A minibinder against a DnaB-like helicase N-terminal domain

A histidine, set between a patch of basic residues and a largely nonpolar helical surface, marks this site on the DnaB-like helicase N-terminal domain-containing protein from Streptomyces sp. ADMS. The binder is a 66-residue minibinder with three helices.

Target sequence: MNPLLSAEQAVLGSVLLDPGQLAHLDWLAPNHFYRPVHQALFAALRKLRTDGHPALATKEPVPLSWVTDAVYEASHHVRGLTAAYAHILISACPRPKHAPVYGRMVLEGAIHRSVTEHAIRLHQA

Starting binder sequence: MTEKEKKELYEKFFELSKKLTDEQSDRFDEKINKYIAEHGEHFSFSEILAIVIKEIIKEVREENKQ

Co-folded model of the target and the binder:
Amino acid sequence: MNPLLSAEQAVLGSVLLDPGQLAHLDWLAPNHFYRPVHQALFAALRKLRTDGHPALATKEPVPLSWVTDAVYEASHHVRGLTAAYAHILISACPRPKHAPVYGRMVLEGAIHRSVTEHAIRLHQA
Amino acid sequence: MTEKEKKELYEKFFELSKKLTDEQSDRFDEKINKYIAEHGEHFSFSEILAIVIKEIIKEVREENKQ
């Protein structure tokens, strides 16, 4: 599997497994993700945190409502996001506490794409 | 660092992340944070990740020799 796609999945899986990891990702934004479904889901998780979702106040176990509310919220902005895919994201996460490392991979990918786009524009100059 | 090199590095980290003990993982996290704080203006995240992975692997090998 593409390791940049794996990193996007692992970030989201980390937050789905451990909502507290979201507090360590303030420097990561939805537009840093390549896949639109991942952008929408990350935005949804940030919105649930801002709204004071109960999962962020509980130690464990992570309530199912965290996952289902995130999928529901993200589905307002993207088609094709399912609870089954949320399970894939959770399974893609090797270790939730590494969310910041996975997030840095995602950010670096976004920076690289941005640099590549600018270099293409400047090629003719 | 080339795109191929980053891809191999990330794959290596994903495999390592599965195998580390909790203590080794905590040590890895501390090193990442330390390198970002000390060298983040001069090195990309991928460069820092490569350095820390190399250090952790060396330390784990040495611990296993005891």

The histidine is the target's H98, with R95 and K97 close by and P3, L4, V101, Y102 and M105 on the adjoining surface. All structures and shifts in binding here come from a computational model judging predicted interfaces, not from measurement. Each round alters the working design, the best one so far, and is compared with it.

1. Q: What do E3D and S17N, both in the binder's first helix, do together? A: The variant ranks worse and is set aside. In the starting design, binder E3 hydrogen-bonds to target H112, and binder S17 to target H98 and Y102, with a backbone hydrogen bond to R95 as well. The variant cannot be placed reliably on the target. A shorter acid may lose reach, or asparagine may crowd the serine's space, but the two effects cannot be separated.

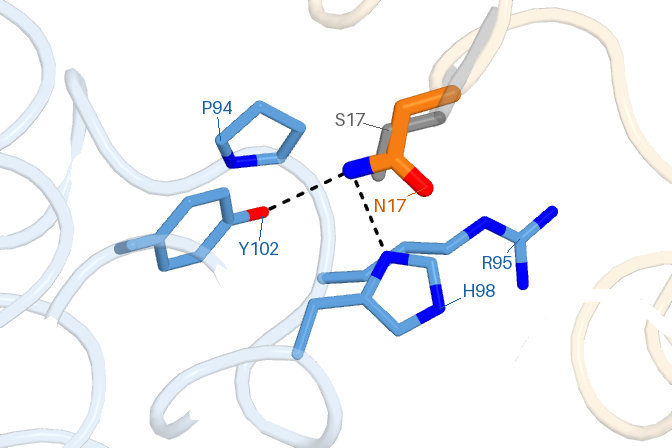
S17N beside target P94, R95, H98 and Y102, with the old side chain in gray, the new one in orange and target residues in blue. In every panel, a dashed line is a polar contact in that particular model; only those that persist from model to model count as bonds in the text.

2. Q: How does F14K, in the first helix, fare? A: Predicted binding is about the same, and F14 stays. Its ring lies against target S6, A7, A10, P94, Y102 and M105, of which lysine keeps only P94. Binder Y10 picks up target S6, A7 and Y102, which may compensate, although it gives up target P3 and its hydrogen bond to E108. Binder E3 also stops resting against target H112.

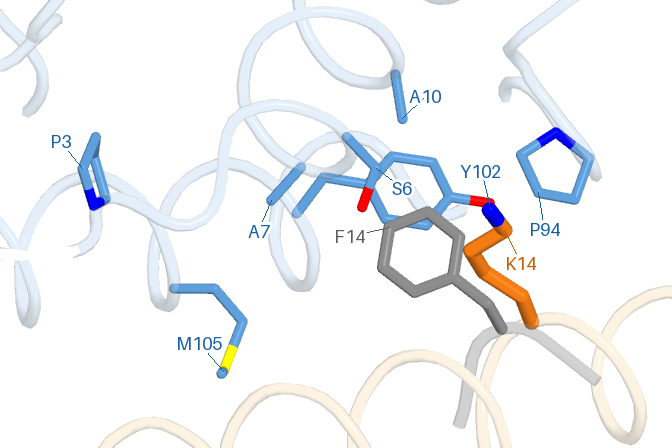
F14K among target S6, A7, A10, P94, Y102 and M105.

3. Q: What follows from T21L, in the loop between the first two helices? A: This round ranks far worse, so threonine remains. Binder T21 only grazes target R95, and with leucine no dependable bound arrangement emerges. So light a contact does not explain the loss. Perhaps the turn needs a small or polar residue to position the helices on either side.

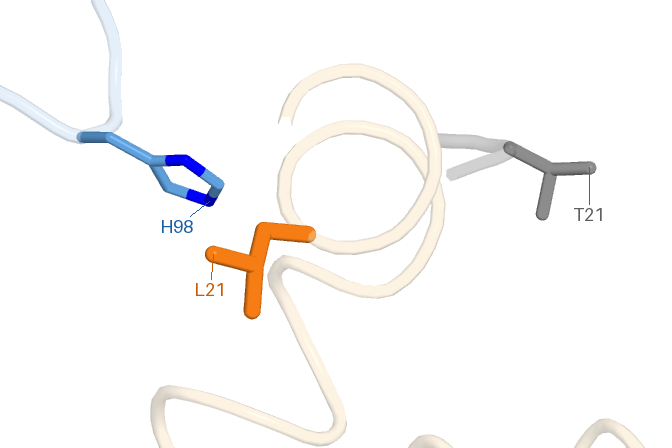
T21L near target H98, with the variant laid onto the earlier design's pose.

4. Q: What is the effect of F45Y, in the third helix? A: Predicted binding is weaker, and the change is dropped. Binder F45 rests against target V101 and R104, while the tyrosine variant's placement is uncertain. Tyrosine adds only a hydroxyl, which suggests that this spot has no room or no partner for a polar tip.

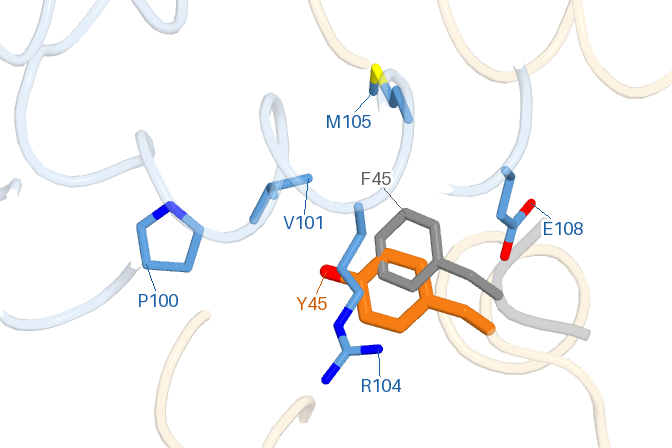
F45Y with target V101, R104, M105 and E108.

5. Q: Where does Y10K, in the first helix, rank? A: It ranks worse, leaving the working design as it is. Binder Y10 covers target P3, L4 and M105 and hydrogen-bonds to E108. No trustworthy complex is predicted with lysine. Although it could in principle pair with the target's glutamate, a thin, charged chain probably cannot replace the broad face of the ring.

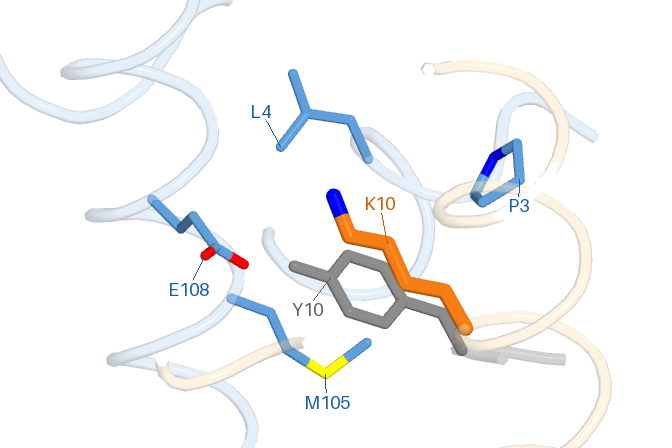
Y10K with target P3, L4, M105 and E108.

6. Q: What happens with E11Q, one position further along? A: The ranking is essentially unchanged, and E11 is retained. The binder's glutamate leans on target P3, whereas glutamine just brushes it. Neither the charge nor this contact appears to matter much.

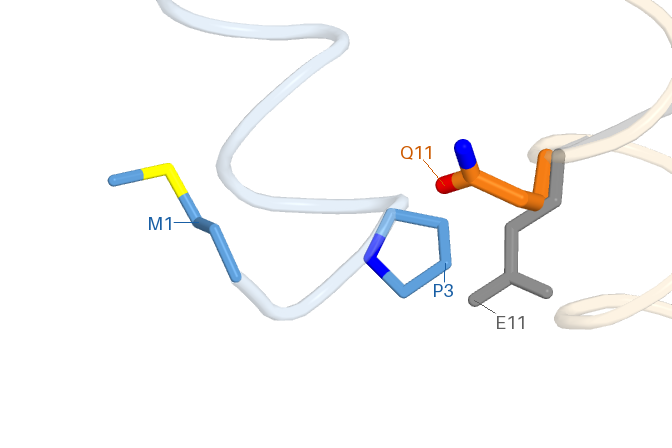
E11Q near target M1 and P3.

7. Q: How do T21W in the loop and D22E at the start of the second helix perform? A: Predicted binding is far weaker, and neither is kept. Beforehand, binder T21 skims target R95 and binder D22 forms a salt bridge with it; afterwards the binder has no clear position. Either change could contribute, but the result agrees with round 3, where a larger hydrophobic residue at position 21 does great harm alone.

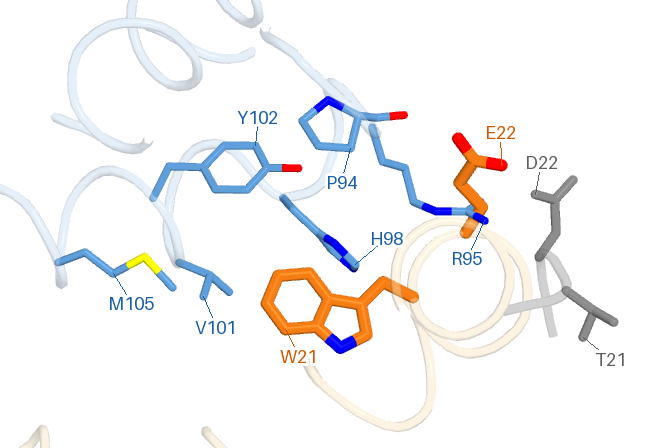
T21W and D22E near target P94, R95 and H98, with the variant superimposed on the earlier design's pose.

8. Q: What does K7L do in the first helix? A: It ranks far better and becomes the working design. The binder's lysine contacts target P3, while leucine lies against both P3 and L4. A branched hydrocarbon likely suits this proline and leucine patch better than a chain with a charged end. The gain comes despite the loss of hydrogen bonds from binder E3, S17 and S25 to target H112, R95 and H98, respectively.

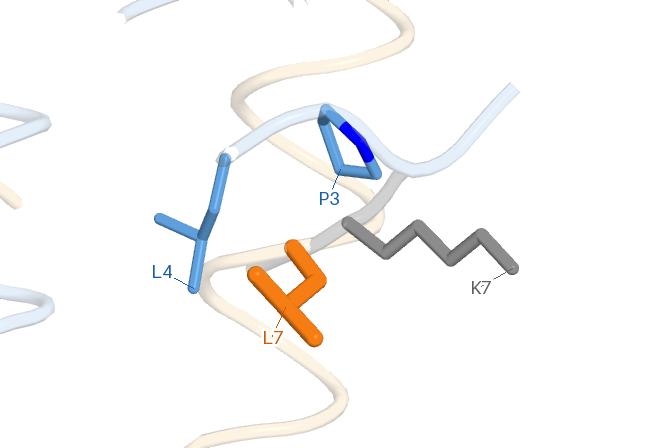
K7L beside target P3 and L4.

9. Q: What comes of the adjacent first-helix changes F13W and F14L? A: The pair ranks far worse and is discarded. Binder F13 sits against target H98, V101, Y102 and M105, and tryptophan keeps all but Y102. At position 14, leucine loses target A7, A10 and P94 while gaining P3. Since lysine is tolerated there in round 2, the bulky tryptophan is a plausible cause, but it is never tested alone.

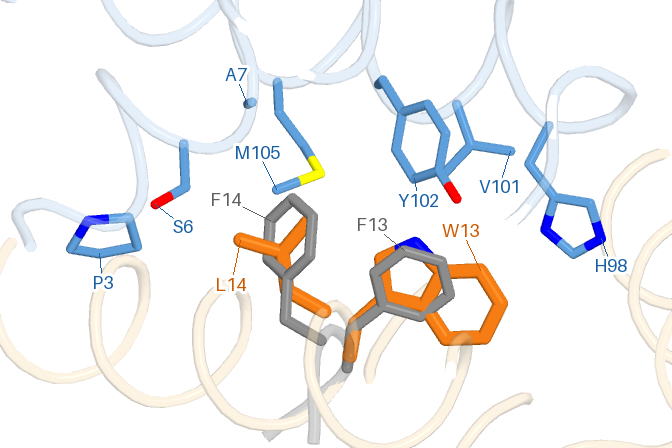
F13W and F14L with target P3, S6, A7, H98, V101, Y102 and M105.

10. Q: How does E3G, near the binder's N terminus, compare? A: Predicted binding weakens, so glutamate stays. Binder E3 rests on target H112, and glycine makes no lasting contact with the target. Losing the side chain probably accounts for this, and glycine's flexibility may also fray the helix.

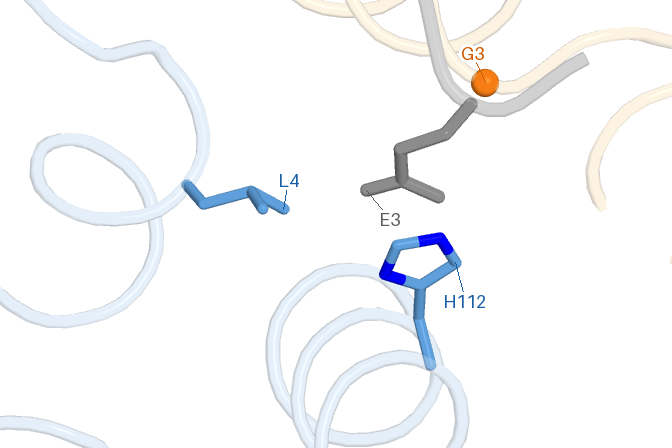
E3G near target L4 and H112.

11. Q: What results when E3D is combined with I32V, in the second helix? A: The variant ranks far worse and is not carried forward. The contacts do not show why: aspartate still touches target H112 and even adds a hydrogen bond, while neither residue at binder position 32 steadily meets the target. Both replacements are shorter and generally less favorable in helices, so the binder's own fold may suffer.

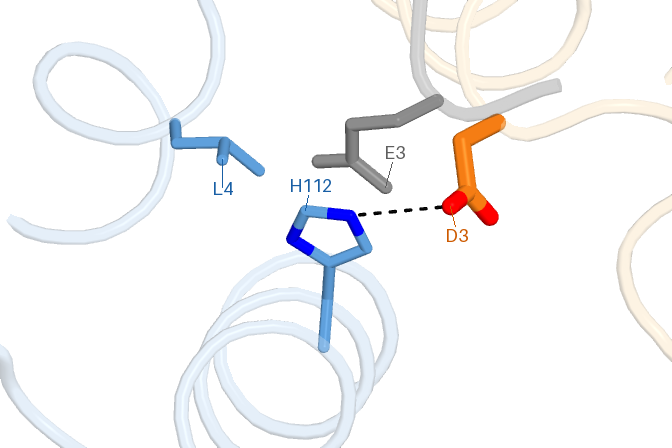
E3D near target L4 and H112.

12. Q: What about E41K, in a loop, together with E63D, in the third helix? A: Predicted binding holds about level, and the working design stays the same. Neither binder position engages the target consistently, before or after, which probably explains why even a charge reversal makes so little difference.

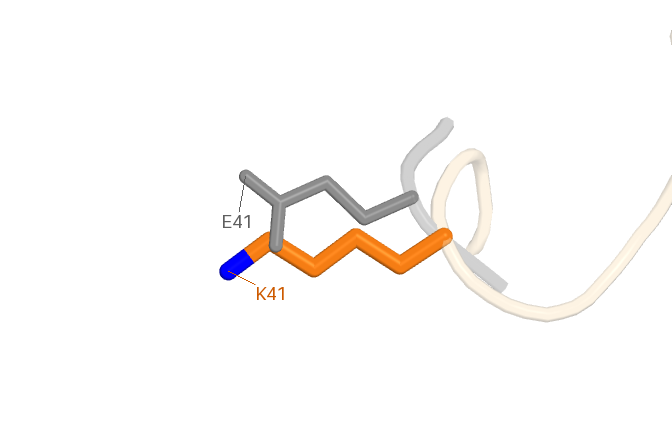
E41K, with no target residue close enough to be drawn.

13. Q: How does the design respond to D22N, in the second helix? A: It ranks about the same, and D22 remains. In the current working design, this aspartate has only a glancing contact with target R95, as does asparagine. With the earlier salt bridge already absent, the charge seems to contribute little.

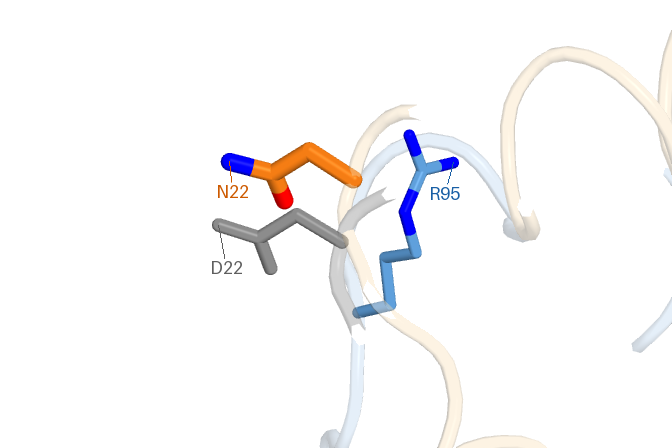
D22N beside target R95.

14. Q: What does S17H, late in the first helix, bring? A: Weaker predicted binding follows, and serine is kept. Binder S17 now lightly touches target P94, whereas histidine presses against target H98. Taken with the asparagine in round 1, this hints that larger side chains fit poorly here, even when they make a new contact.

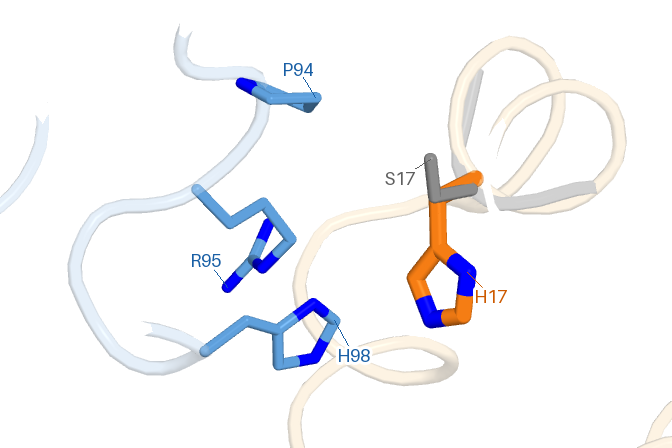
S17H with target P94, R95 and H98.

15. Q: How do E3Q in the first helix and S25L in the second fare together? A: They rank better, and both enter the working design. Glutamine lies on target H112 as glutamate does, and leucine on target R95 as serine does, while binder D29 gains a salt bridge to target K97. Leucine may cover more of the arginine's hydrocarbon stem or steady its own helix, but neither change can be credited separately.

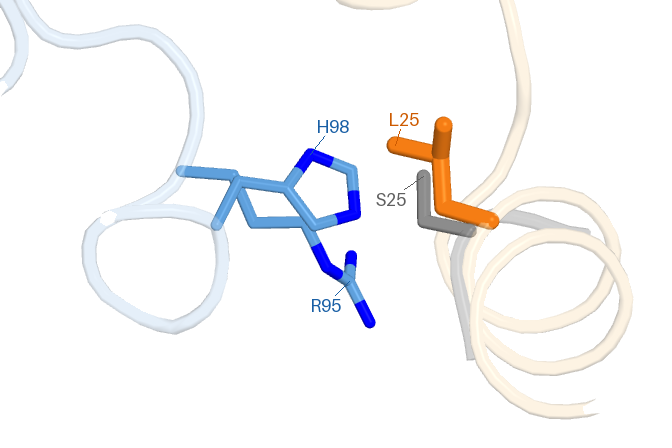
S25L beside target R95 and H98.

16. Q: What is the outcome of D29L, in the second helix? A: Predicted binding is far stronger, and the change is adopted. The binder's aspartate forms salt bridges with target R95 and K97 and a hydrogen bond with H98. Leucine instead nestles against K97 and H98, while binder D22 settles onto target R95 and binder I32 onto target V101. Charged pairs must pay for shedding water, so nonpolar contact may be worth more here and may seat the helix more closely.

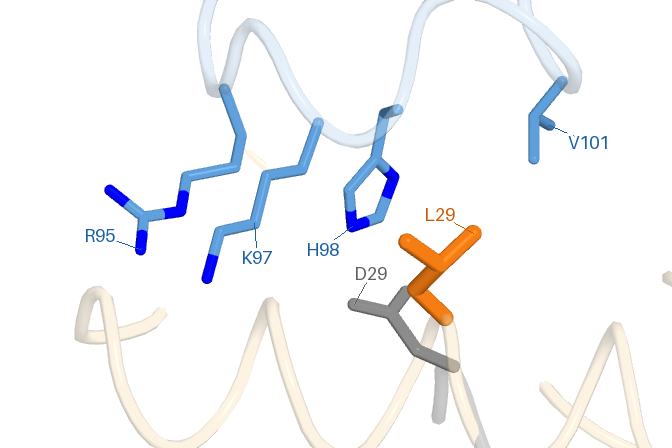
D29L with target R95, K97, H98 and V101.

17. Q: What happens when K18F, in the first helix, accompanies L29D? A: This combination ranks worse and is left behind. Phenylalanine reaches target P94, where binder K18 has no stable contact. Aspartate restores its polar links to target R95, K97 and H98, but binder E11, D22 and I32 lose their packing against target P3, R95 and V101, respectively. Undoing round 16 is the likely cost, and the effect of K18F alone is unknown.

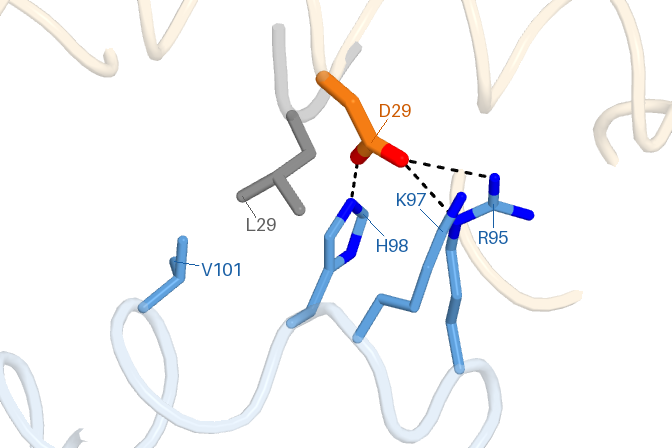
L29D with target R95, K97, H98 and V101.

The best design overall is the one from round 16, which carries E3Q, K7L, S25L and D29L. It ranks far better than the start, and its interface is predicted with confidence.

Final binder sequence: MTQKEKLELYEKFFELSKKLTDEQLDRFLEKINKYIAEHGEHFSFSEILAIVIKEIIKEVREENKQ

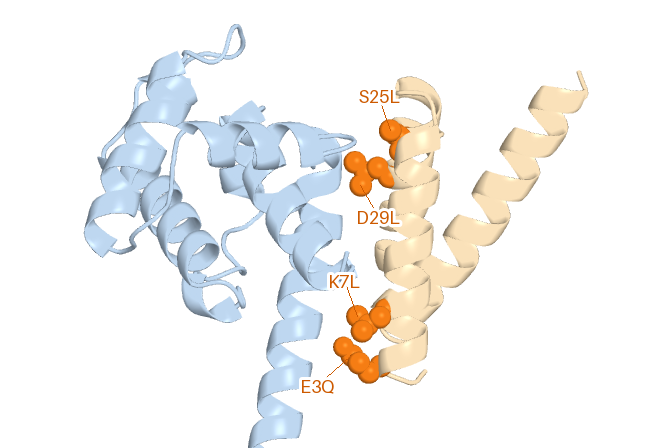
The whole final complex, with the target in pale blue, the binder in pale orange and the side chains that differ from the start as orange spheres.

Against this target, the predictions chiefly favor nonpolar contact. The clearest gains come from leucine at binder position 7, against target P3 and L4, and leucine at position 29, against target K97 and H98, where it outranks an aspartate that forms salt bridges. Binder Q3 on target H112 and binder L25 on target R95 are favored as a pair. Binder D22 and D26 supply salt bridges to the target's basic patch in the final model, though the charge at 22 appears dispensable when tested.

The binder's aromatic residues Y10, F13, F14 and F45 cover the target surface running from P3 and L4 across V101, Y102 and M105. The predictions favor keeping tyrosine at 10, phenylalanine at 45 and, less certainly, phenylalanine at 13, while position 14 tolerates lysine. They also favor the small polar residues serine at 17 and threonine at 21. They argue against added bulk at either of those positions, glycine at 3, lysine at 10 and a ring hydroxyl at 45. Aspartate at 3, tryptophan at 13, leucine at 14 and valine at 32 also call for caution, although each ranks worse only alongside another change.